Target: UPF0102 protein A2365_01075 from the Parcubacteria group, possibly a single domain of it.

Target sequence: MDGKKKKNNKKLGKIGEEMAEDFLKKKGYDVVDRNFRTKWGEIDLVCRKKDVIIFVEVKTRIGEKFGLPEDAFNKDKMFRLRRNADAYMAFNAKQFSSYKIEGVCIVMDERELDRARRIDHYEDLN

Starting minibinder: LKLPEKLKDSDIDDEDSADEFLDYINDNFGKEGYLATLSRRPGYPKIQLAKMLPNGKIIPLPMKSQKKTFKELIEEIEKQ

Modelled complex:
Amino acid sequence: MDGKKKKNNKKLGKIGEEMAEDFLKKKGYDVVDRNFRTKWGEIDLVCRKKDVIIFVEVKTRIGEKFGLPEDAFNKDKMFRLRRNADAYMAFNAKQFSSYKIEGVCIVMDERELDRARRIDHYEDLN
Amino acid sequence: LKLPEKLKDSDIDDEDSADEFLDYINDNFGKEGYLATLSRRPGYPKIQLAKMLPNGKIIPLPMKSQKKTFKELIEEIEKQ
């Protein structure tokens, strides 16, 4: 019972990340790493645009949800993202002037769970 | 330090073993500031090691190959 639901959520999350990657590439982002992990958690996508590194959190949901996805970007999550960003920058940042944290929410069609109804892009979560 | 048995011969590219290794480093070397990261960036080691200084700055430790065993990674820390 829980195994089937967990497997479907994993597939949905993977599809959502692929959609987010395609969306960001069309906006001129270069995706340079995926699922970067430390003890503080995981960064879903690491992107570059010019000399700026952009850390992207991807959320996938089915159907419309009221309000902004603040639970996906609360203070605790943002702290963990910033710690992970510091770690990534330690290995990779000598040629980059700064970094940003952004969010992408993939709102999936309820009838076709492999199609996005809407993609919301939050470009200033620092 | 006693390396967990399942990490002694595991492929460094195995995701579950890599996760366990991150926990092992945090548990056994974290007070000294050491940590491990996982990256999927092409051309870079999958596991990288660093030390966090008291001021919060993170300093990478040198890595020779992303194909090193977990034991070899521990030995790099112990050389410090």

All structures and binding effects here are computed predictions, not measurements.

## Mutant 1

In the starting binder, L38 (strand 1) pairs backbones with target R37, and A50 (strand 2) rests on target F91. G56 (strand 3) grazes target R83, while E15 (helix 1) has no steady partner. Is E15R/L38I/A50I/G56L predicted to hurt or help binding?

Result: It hurts badly, leaving no reliable modelled complex. Extra bulk at A50 or G56 might crowd the interface, but no substitution can be singled out.

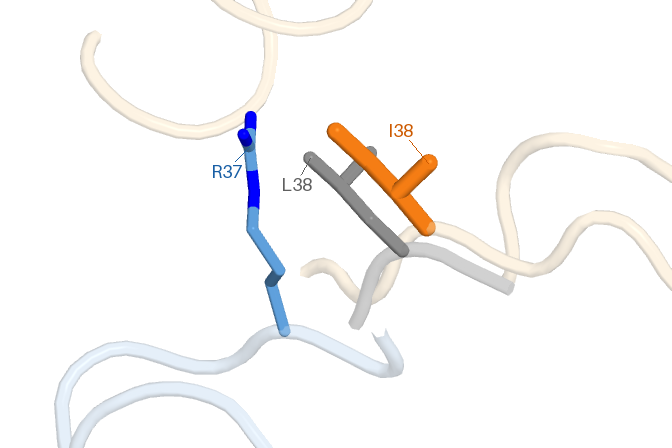
L38I beside target R37, with the old side chain gray, the new one orange and target residues blue. Dashes in these pictures mark polar contacts in a single prediction; the text counts only contacts that most of the models share.

## Mutant 2

Binder M52, in strand 2, lies against target W40. How does M52E alter the predicted interaction?

Result: The interaction is enhanced, and this mutant becomes the current lead. E52 keeps the W40 contact and adds salt bridges to target K39 and R83. Glutamate probably suits this spot because its carbon stem can lean on the ring while its carboxylate meets the positive charges.

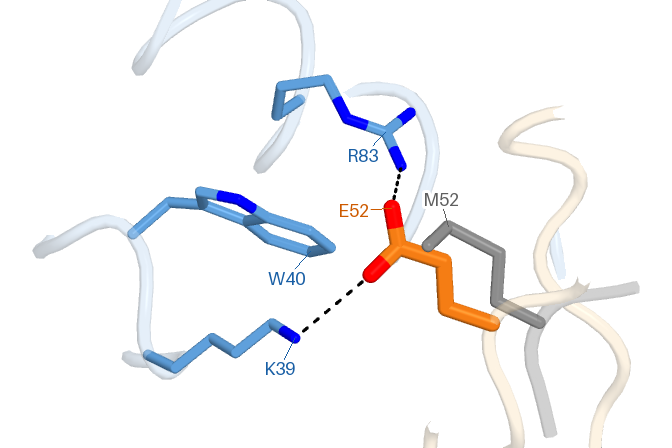
M52E with target K39, W40 and R83.

## Mutant 3

Binder Q48, in strand 2, touches target F91. Q48L would impair predicted recognition: true?

Result: True, and severely. L48 still meets F91, but binder L38 loses its backbone pairing with target R37, while binder D19, G30 and T37 gain hydrogen bonds. Leucine ordinarily suits an aromatic neighbour, so the cost may lie in this rearrangement.

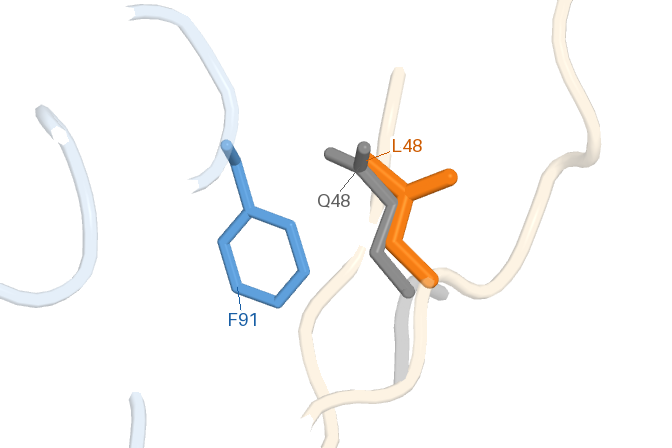
Q48L beside target F91.

## Mutant 4

Binder loop residue P42 only brushes target V32. Is P42K predicted to be affinity-enhancing, affinity-reducing or affinity-neutral?

Result: Affinity-reducing in the model. K42 merely skims target R34, and the loop's bonds reshuffle: binder R41 gains a salt bridge to target D33, but binder R40 loses its backbone bond to that residue. Proline may help hold the loop in shape.

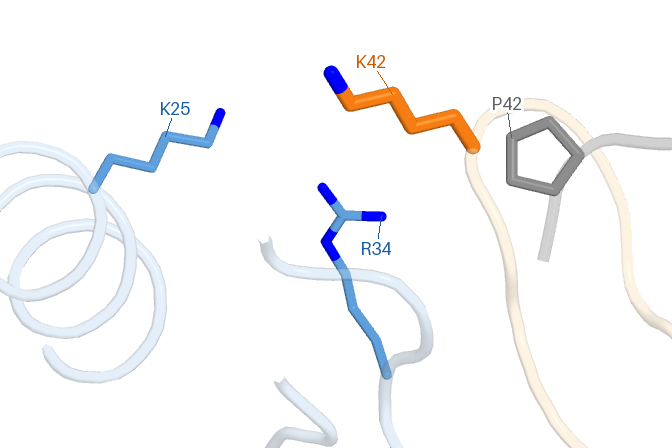
P42K near target K25 and R34, with the old binder overlaid on the new pose.

## Mutant 5

Binder D19 (helix 1) forms a salt bridge with target R37, L35 (strand 1) touches target W40, and Q48 touches target F91. The binder's loop residue R41 hydrogen-bonds to target D33, N92 and Q95 but sits near the positive target R48. Does D19L/L35F/R41A/Q48L hurt or help predicted binding?

Result: It helps, and all four substitutions join E52 in the current lead. F35 spreads across target T38, K39, W40 and A87. A41 keeps the backbone bond to D33 without the like-charge pairing, L19 gives up the salt bridge, and L48 stays on F91.

Broader packing and reduced repulsion are plausible reasons, though the credit cannot be divided. Q48L scored poorly alone, so its effect seems to depend on its company.

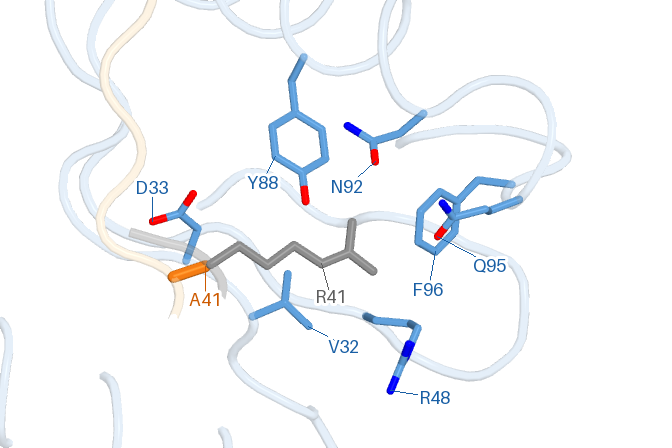
R41A amid target V32, D33, R48, Y88, N92, Q95 and F96.

## Mutant 6

In the current lead, L19 grazes target R37, L38 pairs with that residue's backbone, A41 holds target D33, and E52 bridges target K39 and R83. What does L19I/L38I/A41M/E52Y do to the predicted interaction?

Result: The interaction is greatly diminished. Both isoleucines pack against R37, and M41 reaches target Y88. Y52 hydrogen-bonds to R83, but the salt bridges and this position's contact with target W40 disappear. Losing the acid is a likely contributor, although it is not isolated here.

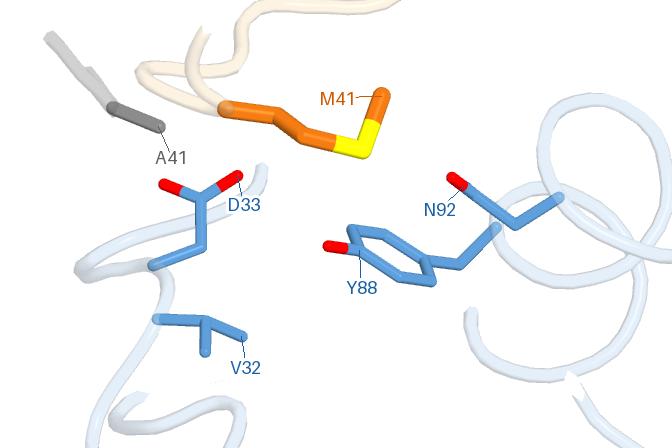
A41M with target V32, D33, Y88 and N92.

## Mutant 7

On binder helix 1, L22 rests on target R37 and N26 skims target K39. Binder R40, in the loop, hydrogen-bonds to target D33 and N35, and E52 pairs with target K39 and R83. Is it true that L22Q/N26Q/R40K/E52R would impair predicted recognition?

Result: Yes, drastically, and no dependable pose emerges. Arginine at 52 would face positive neighbours, suggesting repulsion, but the other substitutions may share the blame.

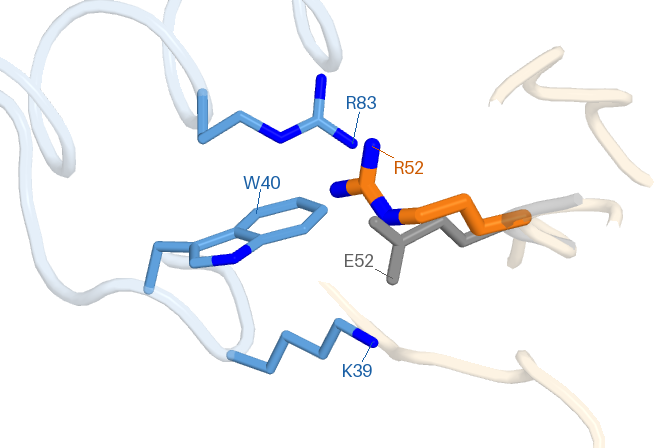
E52R near target K39, W40 and R83, with the mutant overlaid on the earlier design's pose.

## Mutant 8

Binder loop residue N55 has no lasting target contact. How should the predicted effect of N55D on affinity be categorised?

Result: Affinity-neutral by prediction. D55 also finds no partner, so the added charge is probably too distant to matter.

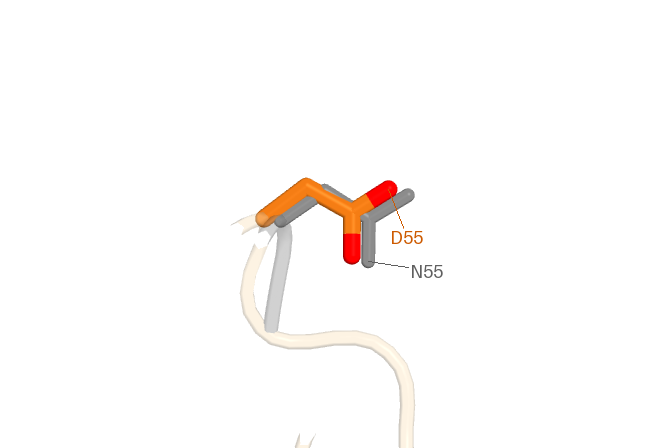
N55D, with no target residue close enough to draw.

## Mutant 9

Binder N26, on helix 1, makes only glancing contact with target K39. Is N26L expected to hurt or help binding?

Result: Neither. L26 packs against K39, but contact with a flexible lysine may be worth little.

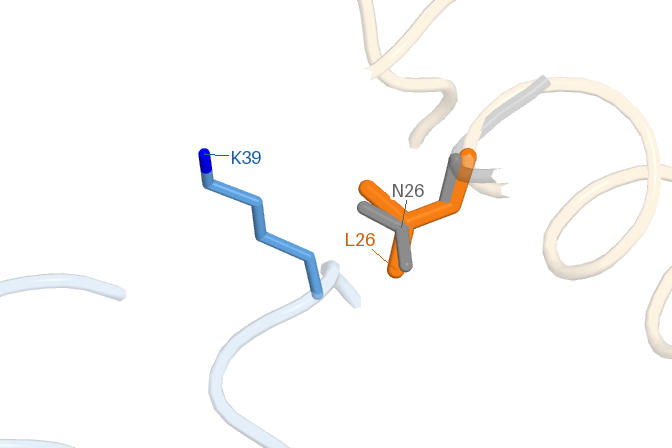
N26L beside target K39.

## Mutant 10

Binder K71, on helix 2, makes no steady contact with the target. How does K71E change the modelled interaction?

Result: It leaves the interaction essentially unaltered. E71 also lies away from the target, which likely explains why reversing the charge is tolerated.

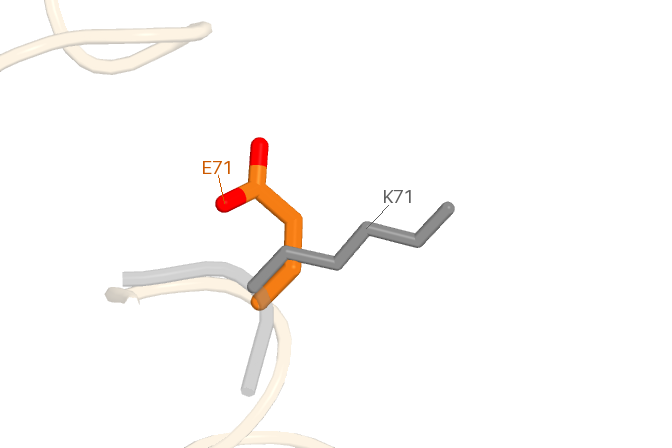
K71E, with no target residue within drawing range.

## Mutant 11

Binder L22, on helix 1, leans on target R37. L22Y would impair predicted recognition: true or false?

Result: True, recognition is impaired. Y22 keeps the R37 contact, reaches target T38 and hydrogen-bonds to its backbone. These added contacts do not explain the decline.

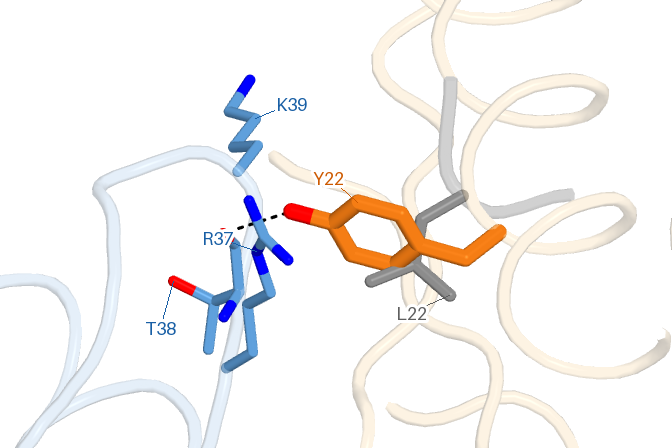
L22Y with target R37, T38 and K39.

## Mutant 12

Binder loop residue Y44 has no steady partner in the current lead. Is Y44V expected to enhance affinity, reduce it or be neutral?

Result: It is predicted to be neutral. V44 makes no lasting contact either, suggesting that the ring adds little.

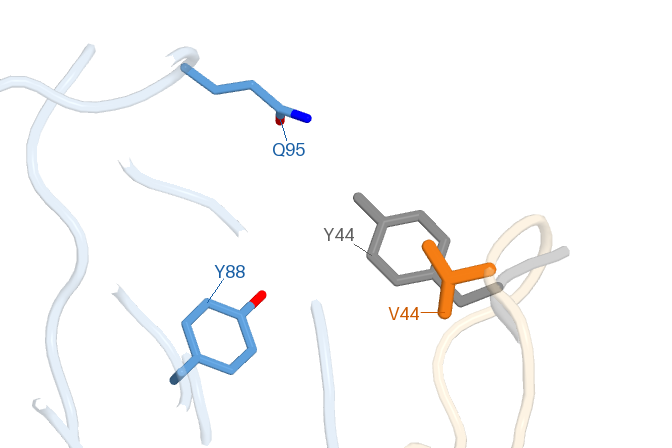
Y44V near target Y88 and Q95.

## Mutant 13

Binder I74, on helix 2, lies outside the interface. Does I74V hurt or help computed binding?

Result: Neither. V74 stays clear of the target, and the fold presumably absorbs the loss of a methyl group.

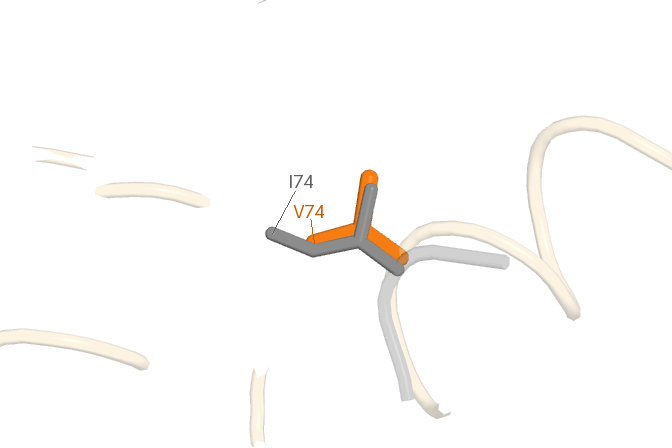
I74V, with no target residue near enough to show.

## Mutant 14

Binder L22 touches target R37, R40 bonds to target D33 and N35, L48 meets target F91, and the backbone of G56 bonds to target R83. How does L22Y/R40H/L48F/G56D affect the predicted interaction?

Result: The interaction is diminished. Y22 again reaches target T38, and H40 adds a bond to the backbone of target R34. F48 stays on F91, while D56 keeps the backbone bond to R83 without forming a salt bridge. L22Y is unfavourable alone and may account for the drop, leaving the others' effects uncertain.

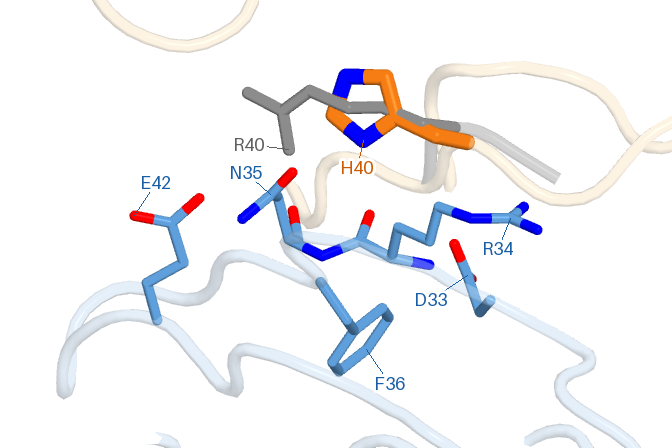
R40H with target D33, R34, N35, F36 and E42.

## Mutant 15

Binder I58, in strand 3, nestles among target W40, D86, A87 and A90. Binder L38 pairs with target R37, while N26 and L49 (strand 2) graze target K39 and F91, respectively. Would N26D/L38N/L49Y/I58W impair predicted recognition?

Result: Yes, severely, and the model finds no convincing complex. Tryptophan may overfill the space around I58, and asparagine is a poor strand former, but neither is tested alone.

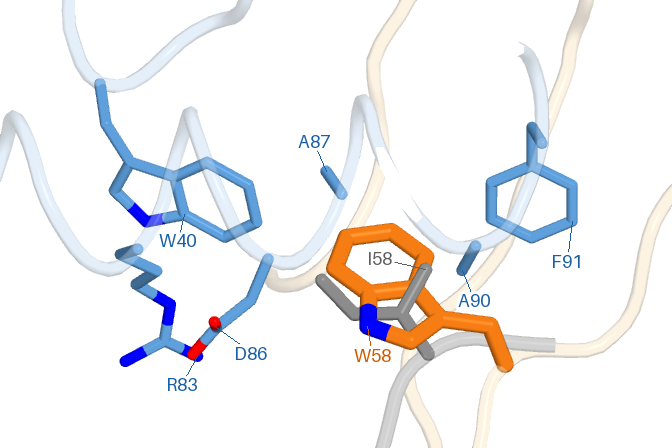
I58W among target W40, R83, D86, A87, A90 and F91.

## Mutant 16

Binder L19, on helix 1, lightly touches target R37. Which category fits the predicted effect of L19F on affinity?

Result: Affinity-neutral in the model. F19 packs against R37 without benefit, suggesting that this peripheral position is permissive.

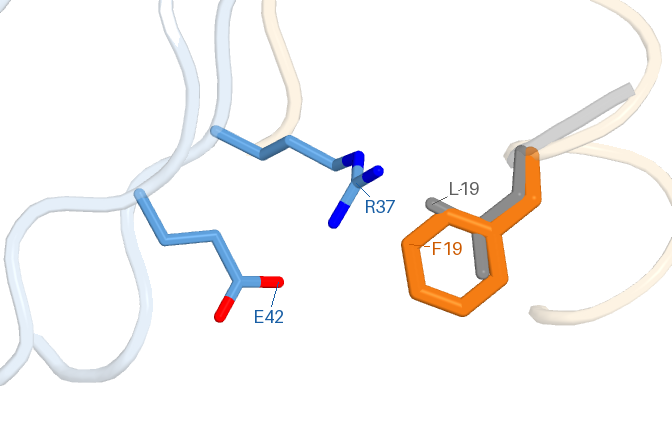
L19F with target R37 and E42.

## The final design

The best design is mutant 5, carrying D19L/L35F/R41A/Q48L/M52E. It is predicted to bind better than the starting binder, with a confidently modelled interface.

Final sequence: LKLPEKLKDSDIDDEDSALEFLDYINDNFGKEGYFATLSRAPGYPKILLAKELPNGKIIPLPMKSQKKTFKELIEEIEKQ

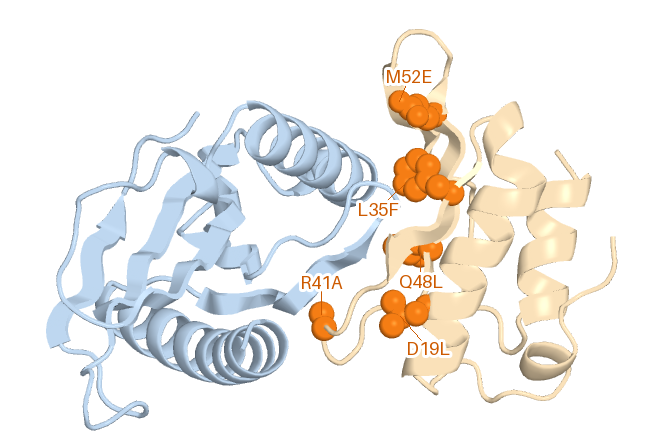
The final complex, with the target pale blue, the binder pale orange and side chains that differ from the start as orange spheres.

## What this target wants

The predictions favour a binder that follows the target's D33–T38 strand. Binder L38 pairs backbones with target R37, T37 packs against target F36 and T38, and S39, R40 and A41 hydrogen-bond to target D33. Proline at binder position 42 is preferred to lysine.

The clearest side-chain preference is glutamate at binder position 52, between target K39 and R83. Nearby, the best design covers target W40 and A87 with F35 and I58, and the A90/F91 patch with L48, A50 and P60. These nonpolar residues are supported as a set rather than individually.

The predictions argue against tyrosine at binder position 22. More tentatively, since the evidence comes from combined substitutions, they discourage replacing E52 or L38 and enlarging A50 or I58. Extra packing at binder positions 19 and 26, and the substitutions tried at 44, 55, 71 and 74, bring no predicted gain.